The target is a MarR family winged helix-turn-helix transcriptional regulator from Eubacteriales, or possibly one domain of it. The site combines a pair of strands, the loops beside them and parts of nearby helices, and the binder is a 94-residue helical minibinder. All structures and binding outcomes here are computed, not measured.

Target sequence: MEQRESLLLWNLKKVNLELESVINGLLEDLGLTASQGAVLIYVLQNQETAICSAEIHRNFGIARPTVSNLLKKLRQKGYIQFENCPHDDRQKMILATPKGAGVKAALDIRIKSMEQELLRDVTDEEEKKMFECFNKLEQNLRTYKIGRK

Starting binder: SEKKELLKKLKRLEAEFEKAAEKKKGGKKEMLKVIKELREIAKLFPSETLEGAVKAAKRRKKELEAGAEISKEAKKQIYKLLVLIRFYVEEMKD

Backbone model:
């Protein structure tokens, strides 16, 4: 009996869904979902550049309507604002507010703590190989989406 | 109030930014003054977010002093600092 009982892609989906559920719980008192927290951290970490929704779509690989909803929720909760650049840019800049900047330390601590638990019993070599594999998988998916043949 | 004075100064600085950003010739001197004044106001607010924006504006100031033109990216980064400072000033107590 040599059949595989599951595909790798279903295991990836399961781990991702479980991780999101845990992180949603960790961020609940901040009023943030896991995805909202990830986007807010990204905005806070990229203070030297102008960030737009297209960059978030590209960086996180999430559909544009989903990005729009995440940003709307973050804005409604007061964590970010959209600003027009009055001199020639049609895309709005995404800026963290003082409220958004104020939760950075709590986000960093909670996400770092969860990552440590996630990687328990995972060696440095295994972690390095996982990053290498994820990069390859990501590239293969980008190539498939472009449909370059 | 201090808040009112800072908001008035920011409004003036926004107008000066717009004039400098639209006029390529002669706009460097005005933009350098805007950057200088924004950096002074930013010192009132200890924030990781402002520090990154201040660093970006300082880099653009050095480029302008070295003879560079006012690029679109420089305009965005200087305007970003202005808006972020306004967020913090608006949170001040009257």
């Amino acid at each position: 009996m040599e059949q595989r009982e599951s595909l790798l892609l279903w295991n990836l989906k399961k781990v991702n869904l479980e991780l999101e559920s845990v992180i949603n719980g960790l961020l609940e008192d901040l009023g943030l979902t896991a995805s909202q927290g990830a986007v807010l951290i990204y905005v806070l970490q990229n203070q030297e550049t102008a960030i737009c929704s297209a960059e978030i779509h590209r960086n996180f690989g999430i559909a544009r309507p989903t990005v729009s909803n995440l940003l709307k929720k973050l804005r409604q909760k007061g964590y970010i604002q959209f600003e027009n650049c009055p001199h020639d840019d049609r895309q709005k800049m995404i800026l963290a507010t003082p409220k958004g900047a104020g939760v950075k330390a709590a986000l960093d601590i909670r996400i770092k703590s969860m990552e440590q638990e996630l990687l328990r019993d995972v060696t440095d070599e295994e972690e390095k190989k996982m990053f290498e594999c994820f990069n390859k998988l990501e590239q293969n998916l980008r190539t498939y989406k472009i449909g370059r043949k | 109030s201090e808040k009112k004075e800072l908001l008035k100064k920011l409004k003036r600085l926004e107008a000066e930014f717009e004039k400098a950003a639209e006029k390529k010739k002669g706009g460097k001197k005005e933009m350098l003054k805007v950057i200088k004044e924004l950096r002074e106001i930013a010192k009132l607010f200890p924030s990781e977010t402002l520090e990154g924006a201040v660093k970006a504006a300082k880099r653009r100031k050095k480029e302008l002093e070295a003879g560079a033109e006012i690029s679109k990216e420089a305009k965005k980064q200087i305007y970003k600092l202005l808006v972020l400072i306004r967020f913090y000033v608006e949170e001040m107590k009257d």

Each trial makes one substitution in the incumbent, the best design so far, which changes only when a variant beats it.

The first trial is Y to S at position 79, and the predicted interaction weakens sharply. In the binder's fourth helix, Y79 lies against target C85, P86 and M93. Serine is probably too small to cover that nonpolar patch, and the variant has no reliable docked position.

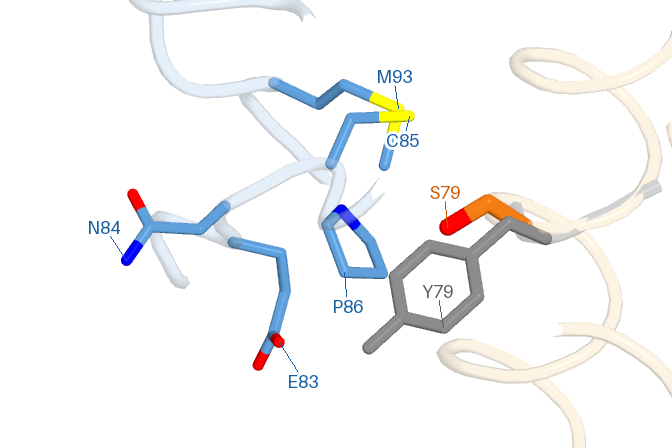
Y to S at position 79, laid onto the earlier design's pose near target C85, P86 and M93, with the old side chain gray, the new one orange and target residues blue. These views use one predicted model apiece and draw its polar contacts as dashes; the text goes by what most predictions agree on, which may be fewer bonds.

Y to I at position 88 makes for a worse predicted binder. The tyrosine, further along the same helix, rests on target P98, and with isoleucine the binding geometry becomes uncertain. Aromatic faces pair well with proline rings, which a branched side chain may struggle to imitate.

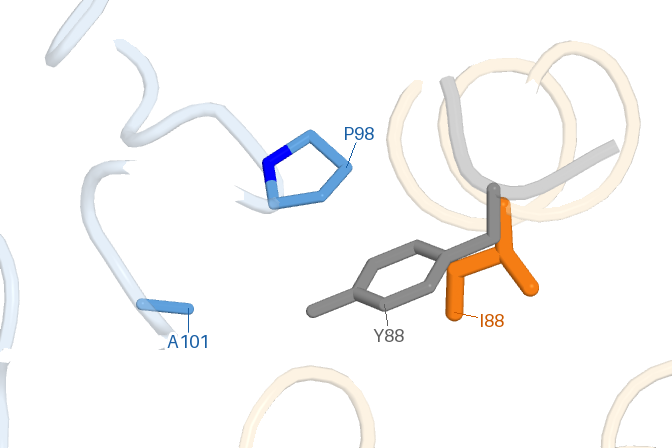
Y to I at position 88, with target P98 and A101.

The variant with E to F at position 73 is predicted to bind far worse than the incumbent. This fourth-helix glutamate only grazes target A50, and the variant cannot be placed with confidence. So slight a contact does not explain so large a loss.

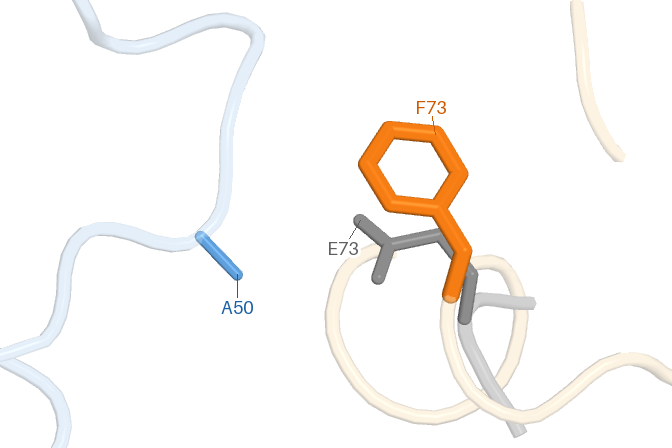
E to F at position 73, with target A50.

Once L to I at position 84 is introduced, the modelled interaction weakens. The leucine, also in the fourth helix, just brushes target L95 and A96, and no dependable complex emerges with isoleucine. Branching next to the backbone may suit the helix or its packing less well.

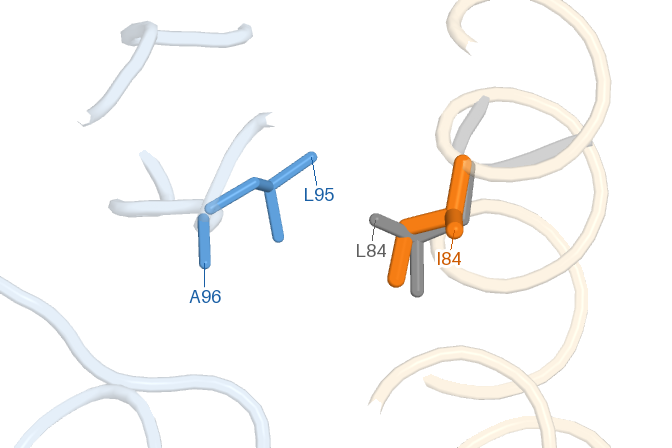
L to I at position 84, with target L95 and A96.

Y to L at position 88 makes for a much worse predicted binder. No trustworthy pose replaces the one with tyrosine on target P98. With both leucine and isoleucine falling short, hydrophobicity alone seems insufficient here.

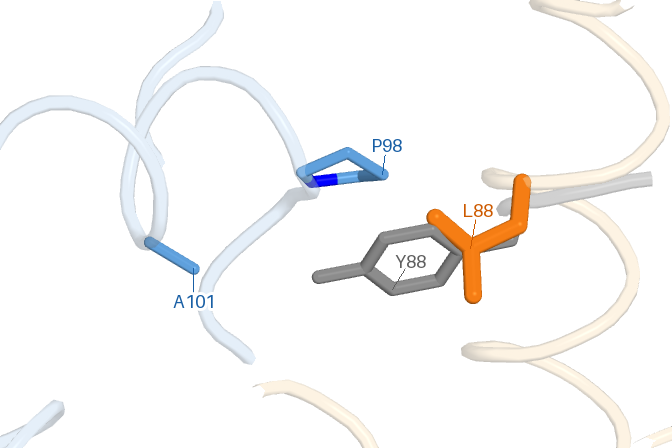
Y to L at position 88, with target P98 and A101.

With F to T at position 87, the variant is expected to bind far worse than the incumbent. From the fourth helix, F87 spreads across target Q81, L95 and P98. Threonine presumably cannot span that surface, and the docking is left unresolved.

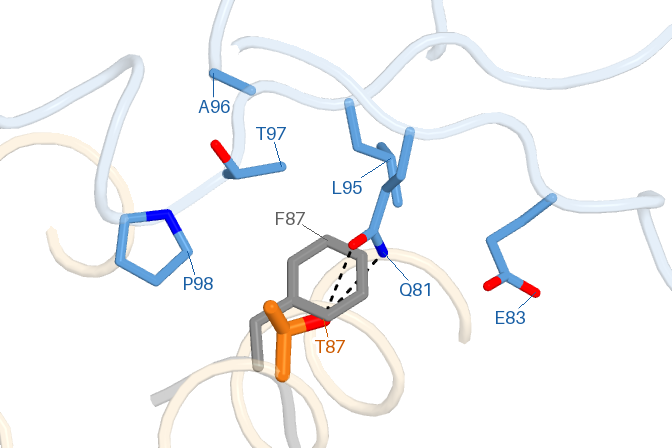
F to T at position 87, with target Q81, L95 and P98.

Introducing V to R at position 83 greatly weakens the predicted interaction. The binder's valine fits against the target's strands at E83 and L95. Arginine could in principle pair with that glutamate, but no convincing pose appears, perhaps because a long, charged side chain cannot fit this space.

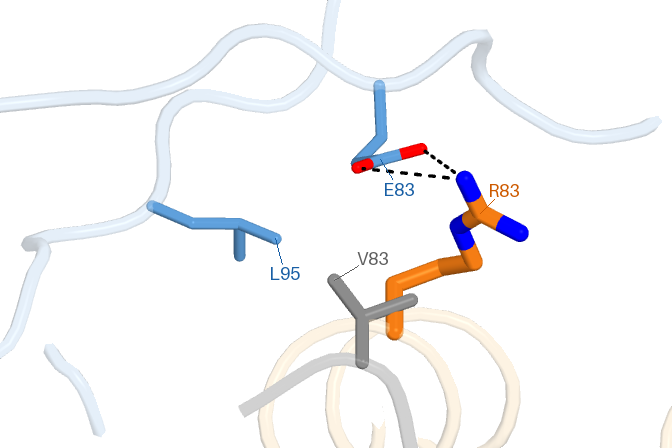
V to R at position 83, with target E83 and L95.

F to K at position 87 gives a far poorer predicted binder. The ring that covers target Q81, L95 and P98 is gone, and the variant finds no well-defined placement. Lysine has length but no flat face, and its charge probably sits badly beside leucine and proline.

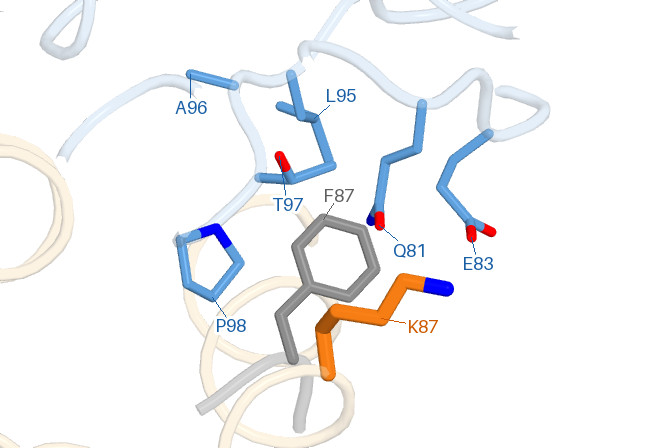
F to K at position 87, with target Q81, L95 and P98.

The variant with E to K at position 18 is predicted to bind better and becomes the incumbent. Both side chains, on the binder's first helix, touch target P86. Elsewhere, binder T49 gains contact with target A101, while binder Y79 loses target C85. A positive charge may suit a target loop that carries D88 and D89, but no new salt bridge appears, so the cause is unclear.

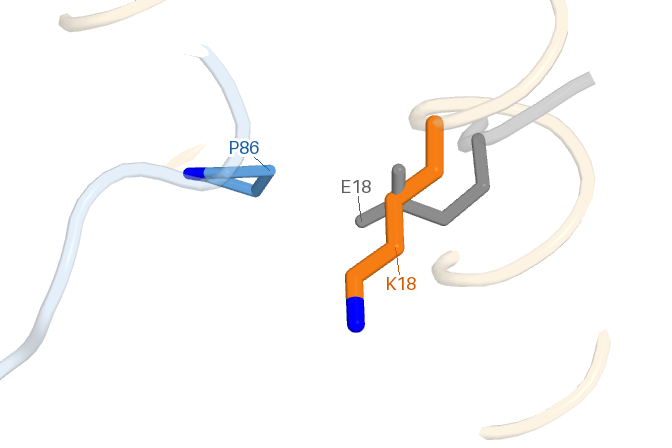
E to K at position 18, with target P86.

Once A to M at position 53 is added to the K18 design, the computed interaction weakens severely. This third-helix alanine makes only glancing contact with target Q47, and the methionine variant has no credible docked arrangement. The longer side chain may crowd the target's loop.

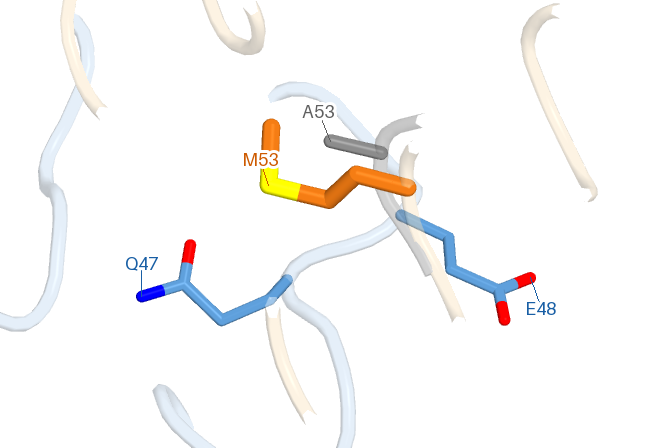
A to M at position 53, with target Q47 and E48.

K to F at position 80 makes for a worse predicted binder. From the fourth helix, the lysine hydrogen-bonds to the backbone of target Q47 and T49 and lies along target Q47 and L95. Phenylalanine keeps that packing and adds target A50 and M93, but cannot make the hydrogen bonds. The extra nonpolar contact apparently does not repay their loss.

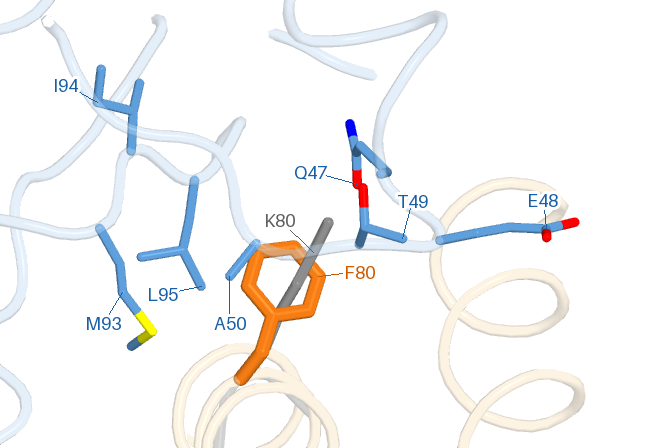
K to F at position 80, with target Q47, T49, A50, M93 and L95.

With R to Y at position 86, the variant is expected to bind much worse than the incumbent. The arginine reaches from the fourth helix to form a salt bridge with target E83. Tyrosine has no charge to offer, which may be why its complex is so uncertain.

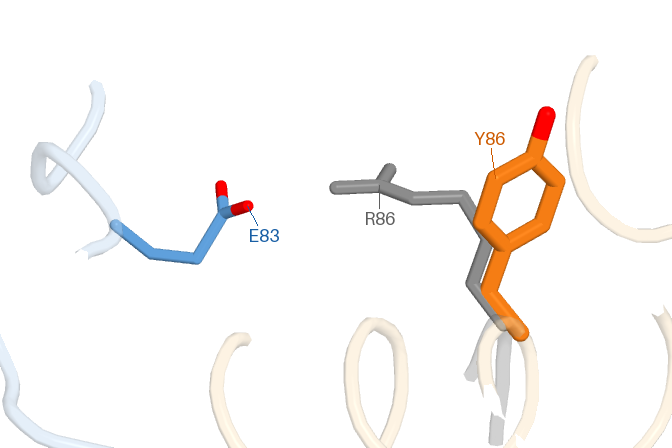
R to Y at position 86, with target E83.

Introducing F to S at position 87 weakens the modelled interaction. In the incumbent, the ring contacts target Q81, L95, T97 and P98. Serine hydrogen-bonds to Q81 and still touches P98, but gives up L95 and T97. Binder A21 also picks up target H87, while binder T49 loses target A101. As with threonine and lysine, the likely cost is the missing broad nonpolar face.

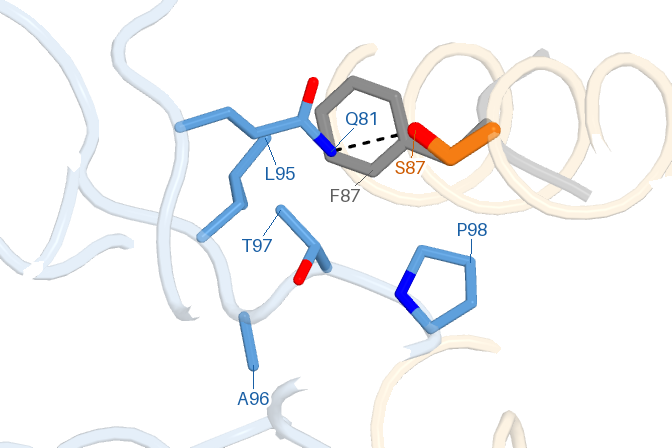
F to S at position 87, with target Q81, L95, T97 and P98.

I to L at position 41 makes for a better predicted binder, and it joins K18 in the incumbent. Neither residue at this second-helix position has a lasting contact with the target, so the interface does not explain the gain. Leucine might favor the helix or improve the binder's internal packing.

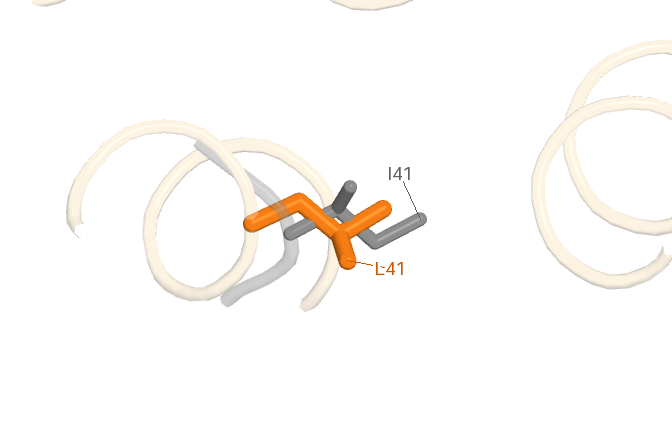
I to L at position 41, with no target residue close enough to draw.

The variant with T to Y at position 49 is predicted to bind far better and takes over as the incumbent. On the binder's third helix, threonine touches only target Q47 and A101. Tyrosine keeps both, extends to target V43, L44 and A96, and hydrogen-bonds to the A96 backbone. Its ring seems to fill a largely nonpolar recess while its hydroxyl finds a polar partner. In addition, binder A53 forms a backbone-to-backbone hydrogen bond with target Q47 and binder L84 settles against target L95, although binder K76 loses target A50.

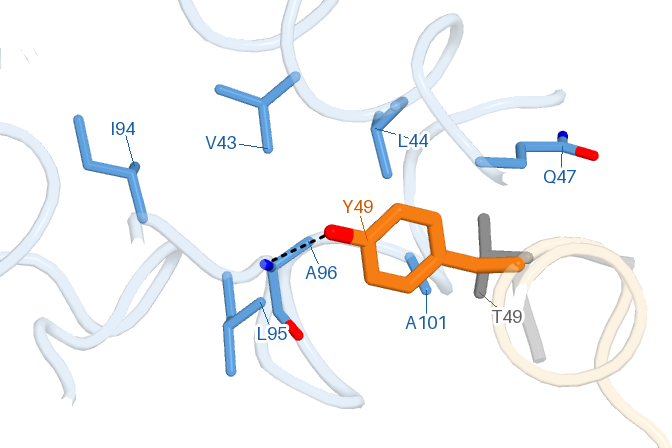
T to Y at position 49, with target V43, L44, Q47, A96 and A101.

The best design overall therefore carries K18, L41 and Y49. It is predicted to bind far better than the starting binder, and its interface is modelled with confidence.

Final binder: SEKKELLKKLKRLEAEFKKAAEKKKGGKKEMLKVIKELRELAKLFPSEYLEGAVKAAKRRKKELEAGAEISKEAKKQIYKLLVLIRFYVEEMKD

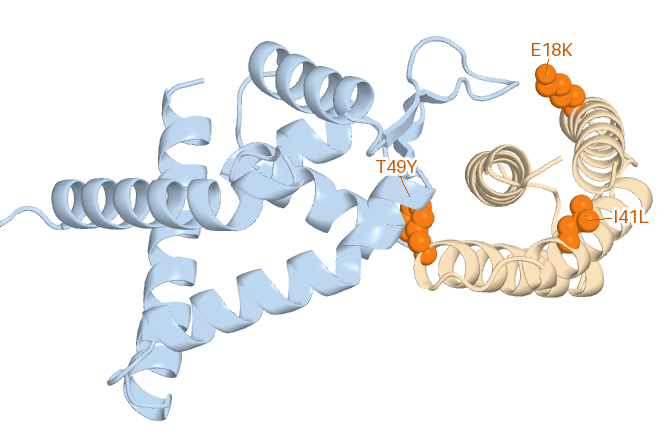
The final complex, with the target pale blue, the binder pale orange and side chains that differ from the start as orange spheres.

For this target, the predictions favor an interface carried by the binder's third and fourth helices, with aromatic side chains at four positions: Y49 beside target V43, L44 and A96, Y79 on target P86 and M93, F87 across target Q81, L95, T97 and P98, and Y88 on target P98. Between them, compact V83 and L84 suit target L95. Positive side chains are favored at binder position 80, for the backbone of the target's N46 to T49 loop, and at 86, for target E83. K18 and L41 are also preferred, for less certain reasons.

The predictions argue against swapping the rings at 79, 87 and 88 for small, charged or aliphatic residues, trading K80 or R86 for aromatics, adding bulk at 53, 73 or 83, or putting isoleucine at 84. A larger side chain appears to help where the target has room for it and existing polar contacts survive.